# Designing a minibinder for a Kutzneria DUF3224 protein

The target is a DUF3224 domain-containing protein from Kutzneria.

Target sequence: MSTFRYTRWDEKTVAEAEGGPKVAHADVDFVYEGPLTGESRAQLLLHYRPDGTGTFVGYELLTGSFDGEPGSFVLAHNGTFDADGIESTFEIRSGTEVRGAGGYKSGPSQEVPYTITSR

Starting binder: SREERELRMIENIIKLVKRYYPDAEFVIEDDGLYVIFEDGEEVFLPREYFKDMGARFRVLEKIAEKRR

Modelled complex:
């Protein structure tokens, strides 16, 4: 069972143009089960279009394990949000190496399934 | 404007909710969103539920909680 859920979502507007884009910063805690296991904290930079949809990038530091290897792992996200929900792809990094990749698409539960492609 | 983007964000959440509750009706008020189901049950979601991207992770589960 490969799922995550957020436990804290703190978001603030960084800059906003009238009738134009908004940039926001989200500081978010997650809990993971599955091939990624543990707790993480993410810093996301969000681009809101005038229609309320948008994109985000950011880094998430997971403390726990990846495929049973204990350690600290950085997930480097590139994602979107719209009326269908939230979607992301991410790289998994340890030290100077890329260790894998993954992604998710939000659904009806706060426990969100994710997939992993190990390297 | 800020007010226009806020309305668009609520409208996007309404579209998301409609995927799972297609017969629901919606009333947008200053203090939040009323979701009205075909059996007459009404769920209120306060405006703060819609002010960030995280709303898209939580609103469907919050509706299910309130309907129990």
């Amino acid at each position: 069972m490969s799922t995550f859920r957020y436990t804290r979502w703190d978001e603030k507007t960084v800059a906003e143009a009238e009738g134009g884009p908004k940039v926001a910063h989200a500081d978010v805690d997650f809990v993971y089960e599955g091939p990624l296991t543990g707790e993480s904290r993410a810093q996301l930079l969000l681009h809101y279009r005038p229609d309320g949809t948008g994109t985000f990038v950011g880094y998430e530091l997971l403390t726990g394990s990846f495929d049973g290897e204990p350690g600290s792992f950085v997930l480097a996200h590139n994602g979107t949000f719209d009326a269908d929900g939230i979607e992301s792809t991410f790289e998994i990094r340890s030290g100077t190496e890329v260790r894998g990749a993954g992604g998710y698409k939000s659904g009806p539960s706060q426990e969100v399934p994710y997939t992993i492609t190990s390297r | 404007s800020r007010e226009e983007r806020e309305l668009r964000m609520i409208e996007n959440i309404i579209k998301l909710v409609k995927r799972y509750y297609p017969d629901a009706e919606f009333v947008i008020e200053d203090d939040g969103l009323y979701v009205i189901f075909e059996d007459g049950e009404e769920v209120f979601l306060p405006r703060e539920y819609f002010k960030d991207m995280g709303a898209r992770f939580r609103v469907l589960e919050k509706i299910a909680e309130k309907r129990r």

Every structure and outcome here comes from computation, and none was measured in an experiment.

## 1. What does E61Q do in the binder's third helix?

Prediction: The variant ranks about level with the starting design, which remains the incumbent, or best design so far.

Glutamine removes the charge and keeps contact with target Q110. It loses the hydrogen bond to that residue's backbone but reaches target Y6, apparently an even trade.

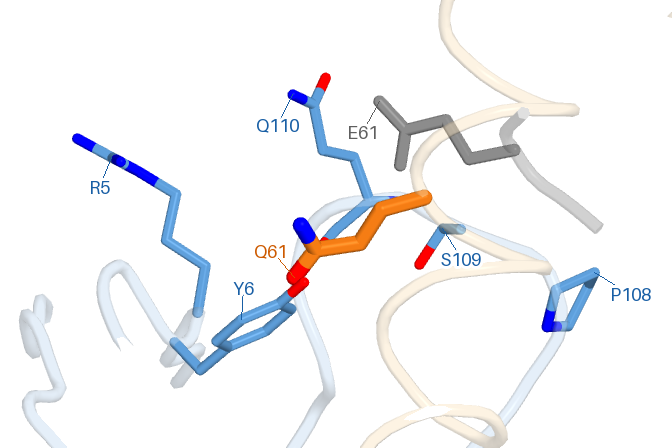
E61Q near target Y6 and Q110, with the old side chain gray, the new one orange and target residues blue. Only one of the repeated predictions is pictured each time, with dashes for its possible hydrogen bonds; the text goes by what most predictions agree on, which may be fewer bonds.

## 2. How does F57L, in the same helix, fare?

Prediction: Computed binding goes down sharply, so F57 stays.

Phenylalanine lies against target F4, Y6, W9, I86, Y104, S106 and V112, whereas leucine keeps only Y6. Both side chains are hydrophobic, so this aromatic patch probably needs the ring's size and flat shape.

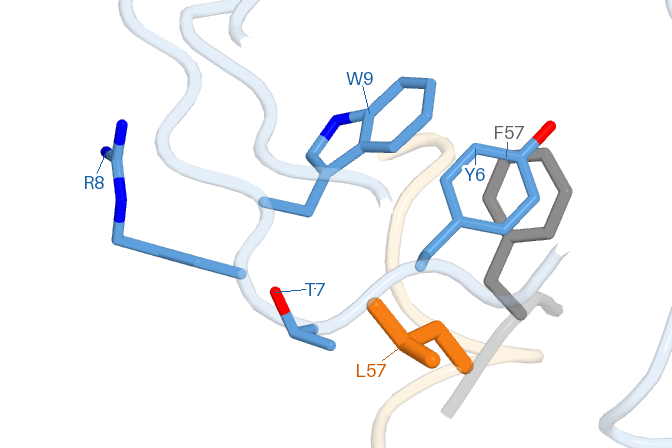
F57L near target Y6 and W9, with the old binder superimposed on the new pose.

## 3. What follows from L16P with L60Q?

Prediction: The variant is a poorer predicted binder and is set aside.

Binder Q60 keeps leucine's contact with target P108 and adds a hydrogen bond to the target G107 backbone. In the first helix, P16 meets target D84, which leucine only grazed. Proline may strain that helix, but neither change is tested alone.

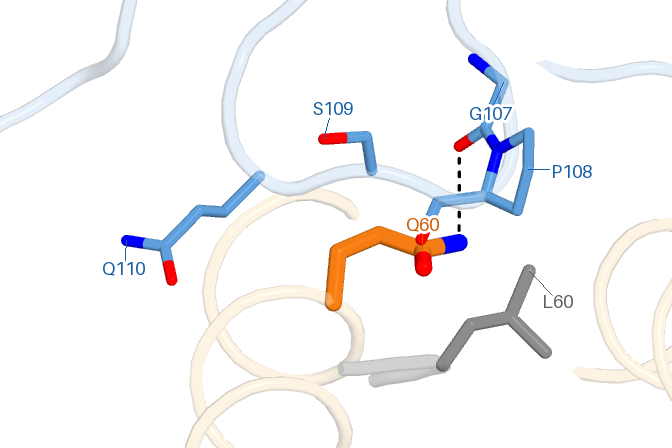
L60Q beside target G107 and P108.

## 4. What happens with R5A and N12L in the first helix?

Prediction: This variant ranks higher and becomes the incumbent.

Alanine gives up arginine's contacts, including a salt bridge to target E16. At position 12, a hydrogen bond to the target D51 backbone gives way to leucine packing against target G52 and T53 as well as A83. That packing may outweigh the losses, though the gain belongs to the pair.

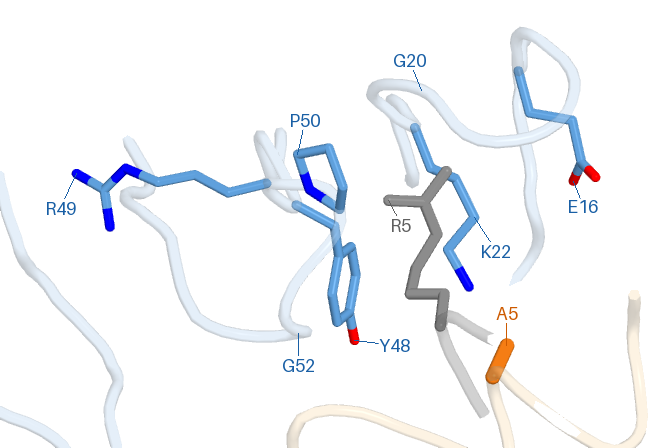
R5A near target E16, G20, K22 and P50.

## 5. What is the effect of M53K in the third helix?

Prediction: The variant ranks far lower, and M53 stays.

Methionine nestles among target W9, L46, F56, F81 and I86, while its backbone hydrogen-bonds to target E11 and Y48. The lysine variant cannot be placed reliably on the target. Burying a charge in this hydrophobic pocket is probably costly.

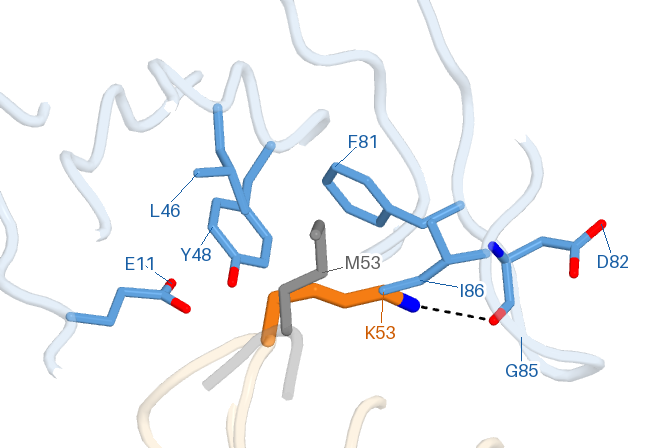
M53K with target L46, Y48, F81 and I86.

## 6. How does M53I compare?

Prediction: It is a much poorer predicted binder than the incumbent.

Isoleucine still touches target W9, L46 and F81, but misses F56 and I86, and the backbone hydrogen bond to target E11 disappears. Its shorter, branched side chain seems unable to fill the pocket as flexible methionine does.

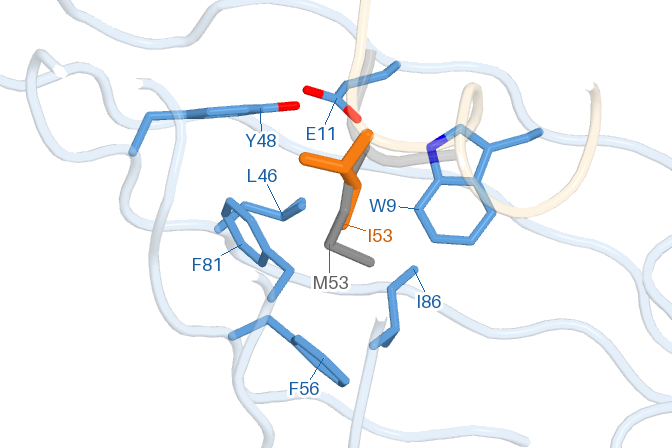
M53I among target W9, L46, F56, F81 and I86.

## 7. What comes of R19S with M53W?

Prediction: Computed binding drops steeply, and neither change is kept.

No dependable pose emerges, so the new contacts are unknown. Serine cannot reproduce the salt bridge from binder R19, in the first helix, to target D84, and tryptophan may be too bulky for methionine's pocket.

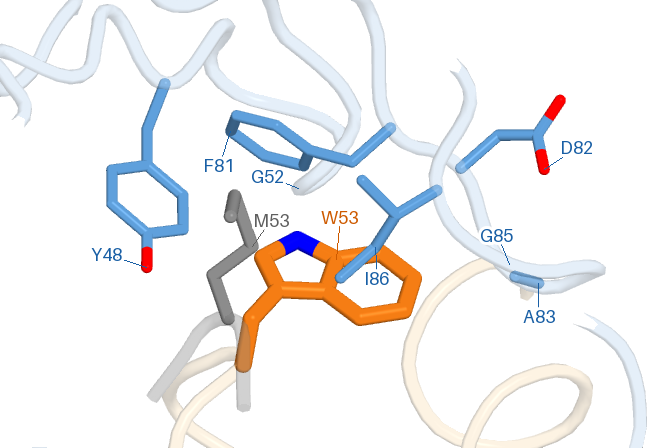
M53W with target Y48, F81 and I86.

## 8. Where do R8N and G54Y leave the design?

Prediction: The variant falls far below the incumbent.

In the first helix, N8 preserves arginine's contacts with target P50 and D51. In the third, tyrosine presses on target Y6 and W9 where glycine made little contact, and binder F57 loses target F4 and W9. Crowding of F57 is plausible, although R8N may contribute.

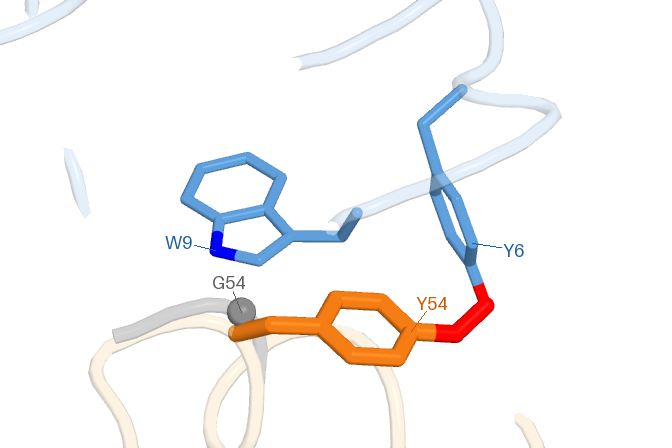
G54Y beside target Y6 and W9.

## 9. What does E61G do?

Prediction: Computed binding goes up, making this the new incumbent.

Glutamate touched and hydrogen-bonded to target Q110, which glycine merely brushes. Binder R58 now settles against target Y6. Since E61Q made little difference earlier, freeing space may matter more than removing charge, but the contacts do not settle the cause.

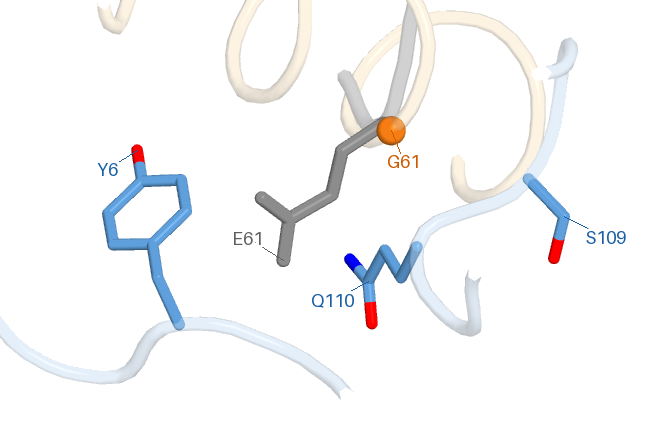
E61G near target Y6, S109 and Q110.

## 10. How do R19K, D52G and L60T fare together?

Prediction: They give a far poorer predicted binder, and the incumbent stands.

The original residues touch target D84, E11 and P108, respectively. The variant has no trustworthy pose to compare. Glycine might loosen the loop just before binder M53, and threonine is less suited to a helix than leucine.

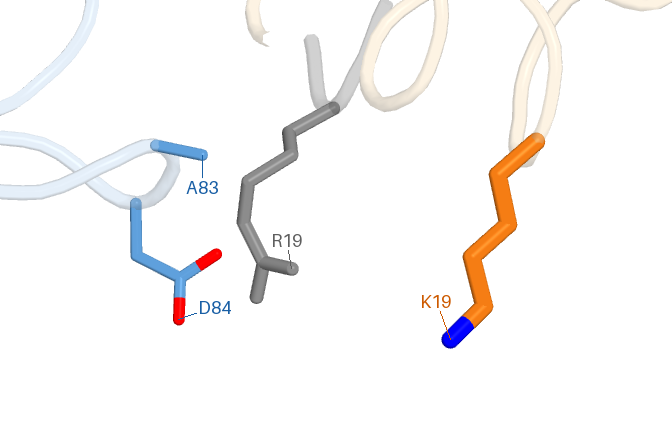
R19K near target A83 and D84, with the variant superimposed on the earlier design's pose.

## 11. What happens with A5R, R19K and R56Y?

Prediction: The variant is a better predicted binder, and all three changes carry forward.

Restored R5 regains its salt bridge to target E16, while K19 preserves the one to target D84. In the third helix, Y56 keeps arginine's contacts with target F81, G85 and I86 and its hydrogen bond to the D82 backbone. It loses the bond to target G52 but adds packing against D82. A ring may suit this partly hydrophobic site, though its contribution is not isolated.

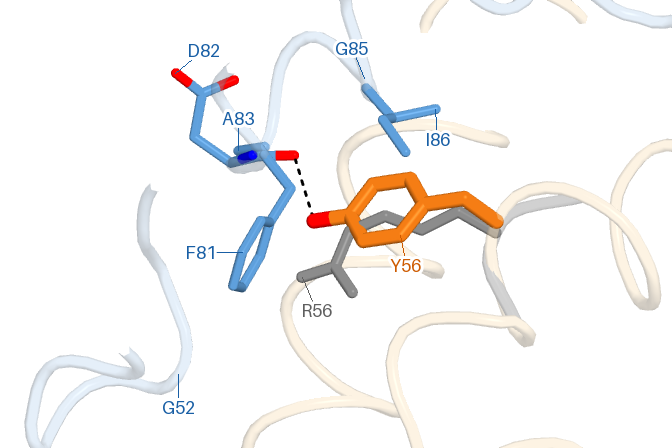
R56Y among target F81, D82, G85 and I86.

## 12. What do K15Y and A64N do?

Prediction: Computed binding is essentially unchanged, so the incumbent stays.

In the first helix, tyrosine touches target A83 just as lysine did. In the third, N64 keeps alanine's contact with target S109 and adds P108. Losses elsewhere, including binder Y20's hydrogen bond to target S106, may offset this.

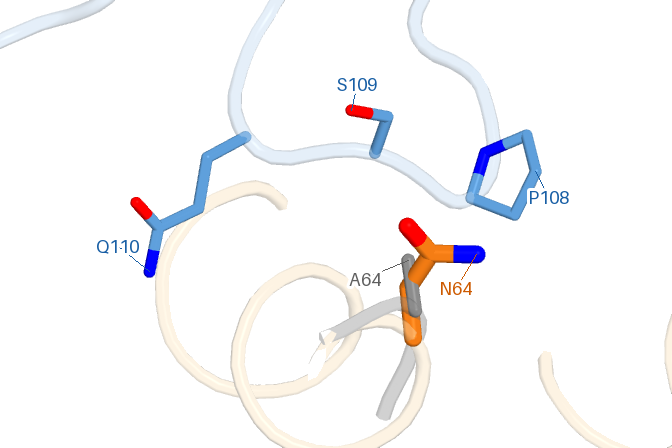
A64N beside target P108, S109 and Q110.

## 13. What results from D52A, G54F and G61E?

Prediction: The variant ranks much lower and is discarded.

Its placement is too uncertain to read contacts from. Alanine removes a like charge near target E11, but phenylalanine adds bulk where glycine lay close to target W9, and G61E reverses an earlier gain. Either of the last two could contribute to the fall.

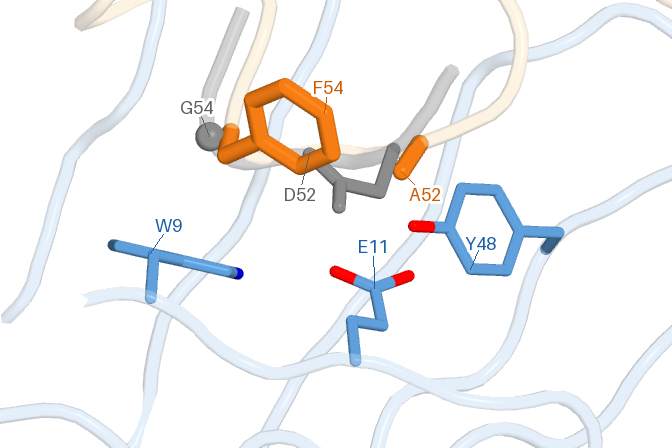
D52A and G54F with target W9, E11 and Y48.

## 14. How does the combination of R5D, D52Y and L60S rank?

Prediction: It ranks far beneath the incumbent.

Binder D5 forms a salt bridge with target K22, but faces the like charge of target E16, formerly arginine's partner. Y52 packs against target W9 and E11 and hydrogen-bonds to the E11 backbone, while S60 bonds to the target G107 backbone. The charge reversal may outweigh these additions, but the effects cannot be separated.

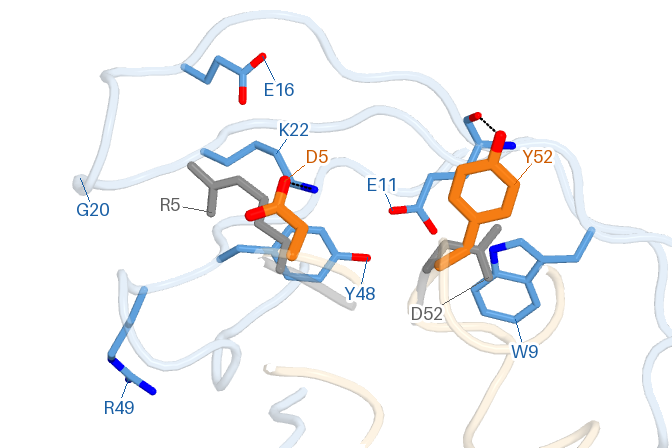
R5D and D52Y with target W9, E11, E16 and K22.

## 15. What about G54L with Y56N?

Prediction: Computed binding goes down by a wide margin, and both changes are dropped.

Leucine adds bulk against target Y6 and W9. Asparagine keeps only target I86 from tyrosine's contacts, losing F81, D82 and G85. Both crowding at position 54 and lost packing at 56 are plausible causes.

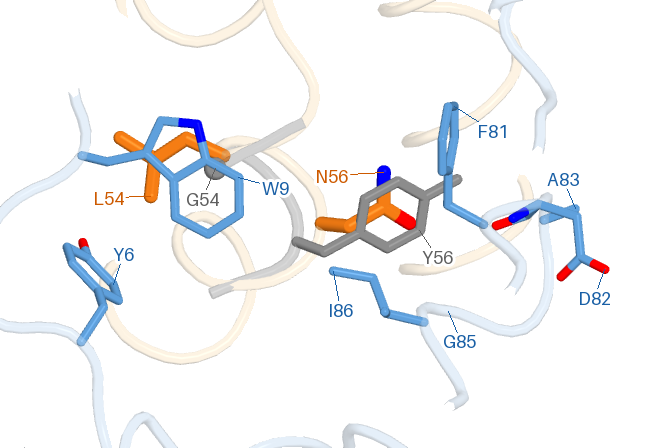
Y56N and G54L with target Y6, W9, F81, D82 and I86.

## 16. What does M53F do?

Prediction: The variant ranks lower, so methionine remains.

Phenylalanine reaches the same pocket residues and keeps both backbone hydrogen bonds, so the contacts do not explain the decline. A rigid ring may fit less comfortably than a flexible chain.

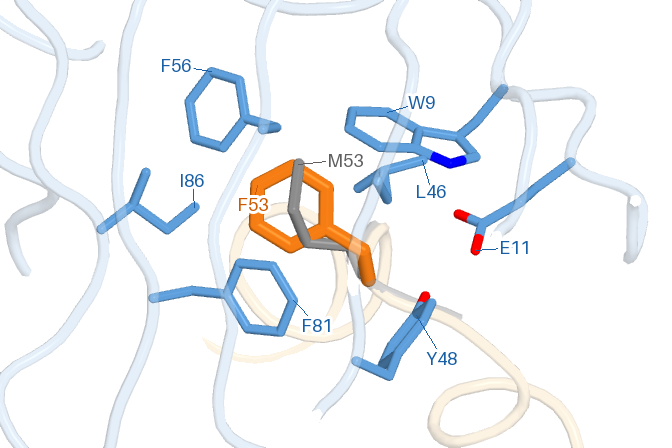
M53F among target W9, L46, F56, F81 and I86.

## The resulting design and what this target wants

Variant 11 is the best overall. It differs from the start by N12L, R19K, R56Y and E61G, ranks far higher, and has a confidently predicted interface.

Final binder: SREERELRMIELIIKLVKKYYPDAEFVIEDDGLYVIFEDGEEVFLPREYFKDMGAYFRVLGKIAEKRR

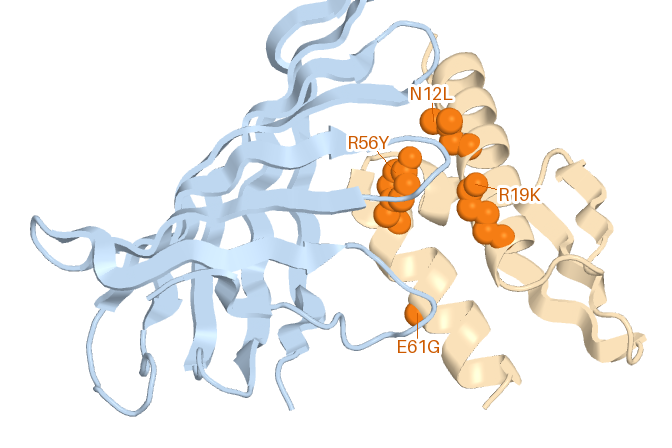
The final complex, with the target pale blue, the binder pale orange and side chains that differ from the start as orange spheres.

The predictions favor an interface built on binder M53 and F57: flexible methionine in the pocket lined by target W9, L46, F56, F81 and I86, and an aromatic ring against target F4, Y6 and Y104. They also favor glycine over glutamate at binder position 61. Single changes support each of these preferences.

Combined changes suggest leucine at binder position 12 against target G52 and T53, tyrosine at 56 against target F81 and I86, and positive side chains at 5 and 19 facing target E16 and D84. Arginine at 5 is not essential, since one improvement came without it.

The predictions disfavor lysine, isoleucine or phenylalanine at binder position 53, and leucine at 57. Variants with tryptophan at 53, bulk at 54, proline at 16, a polar residue at 60 or a replacement for D52 also rank lower, but these cautions are less certain because other changes always came along.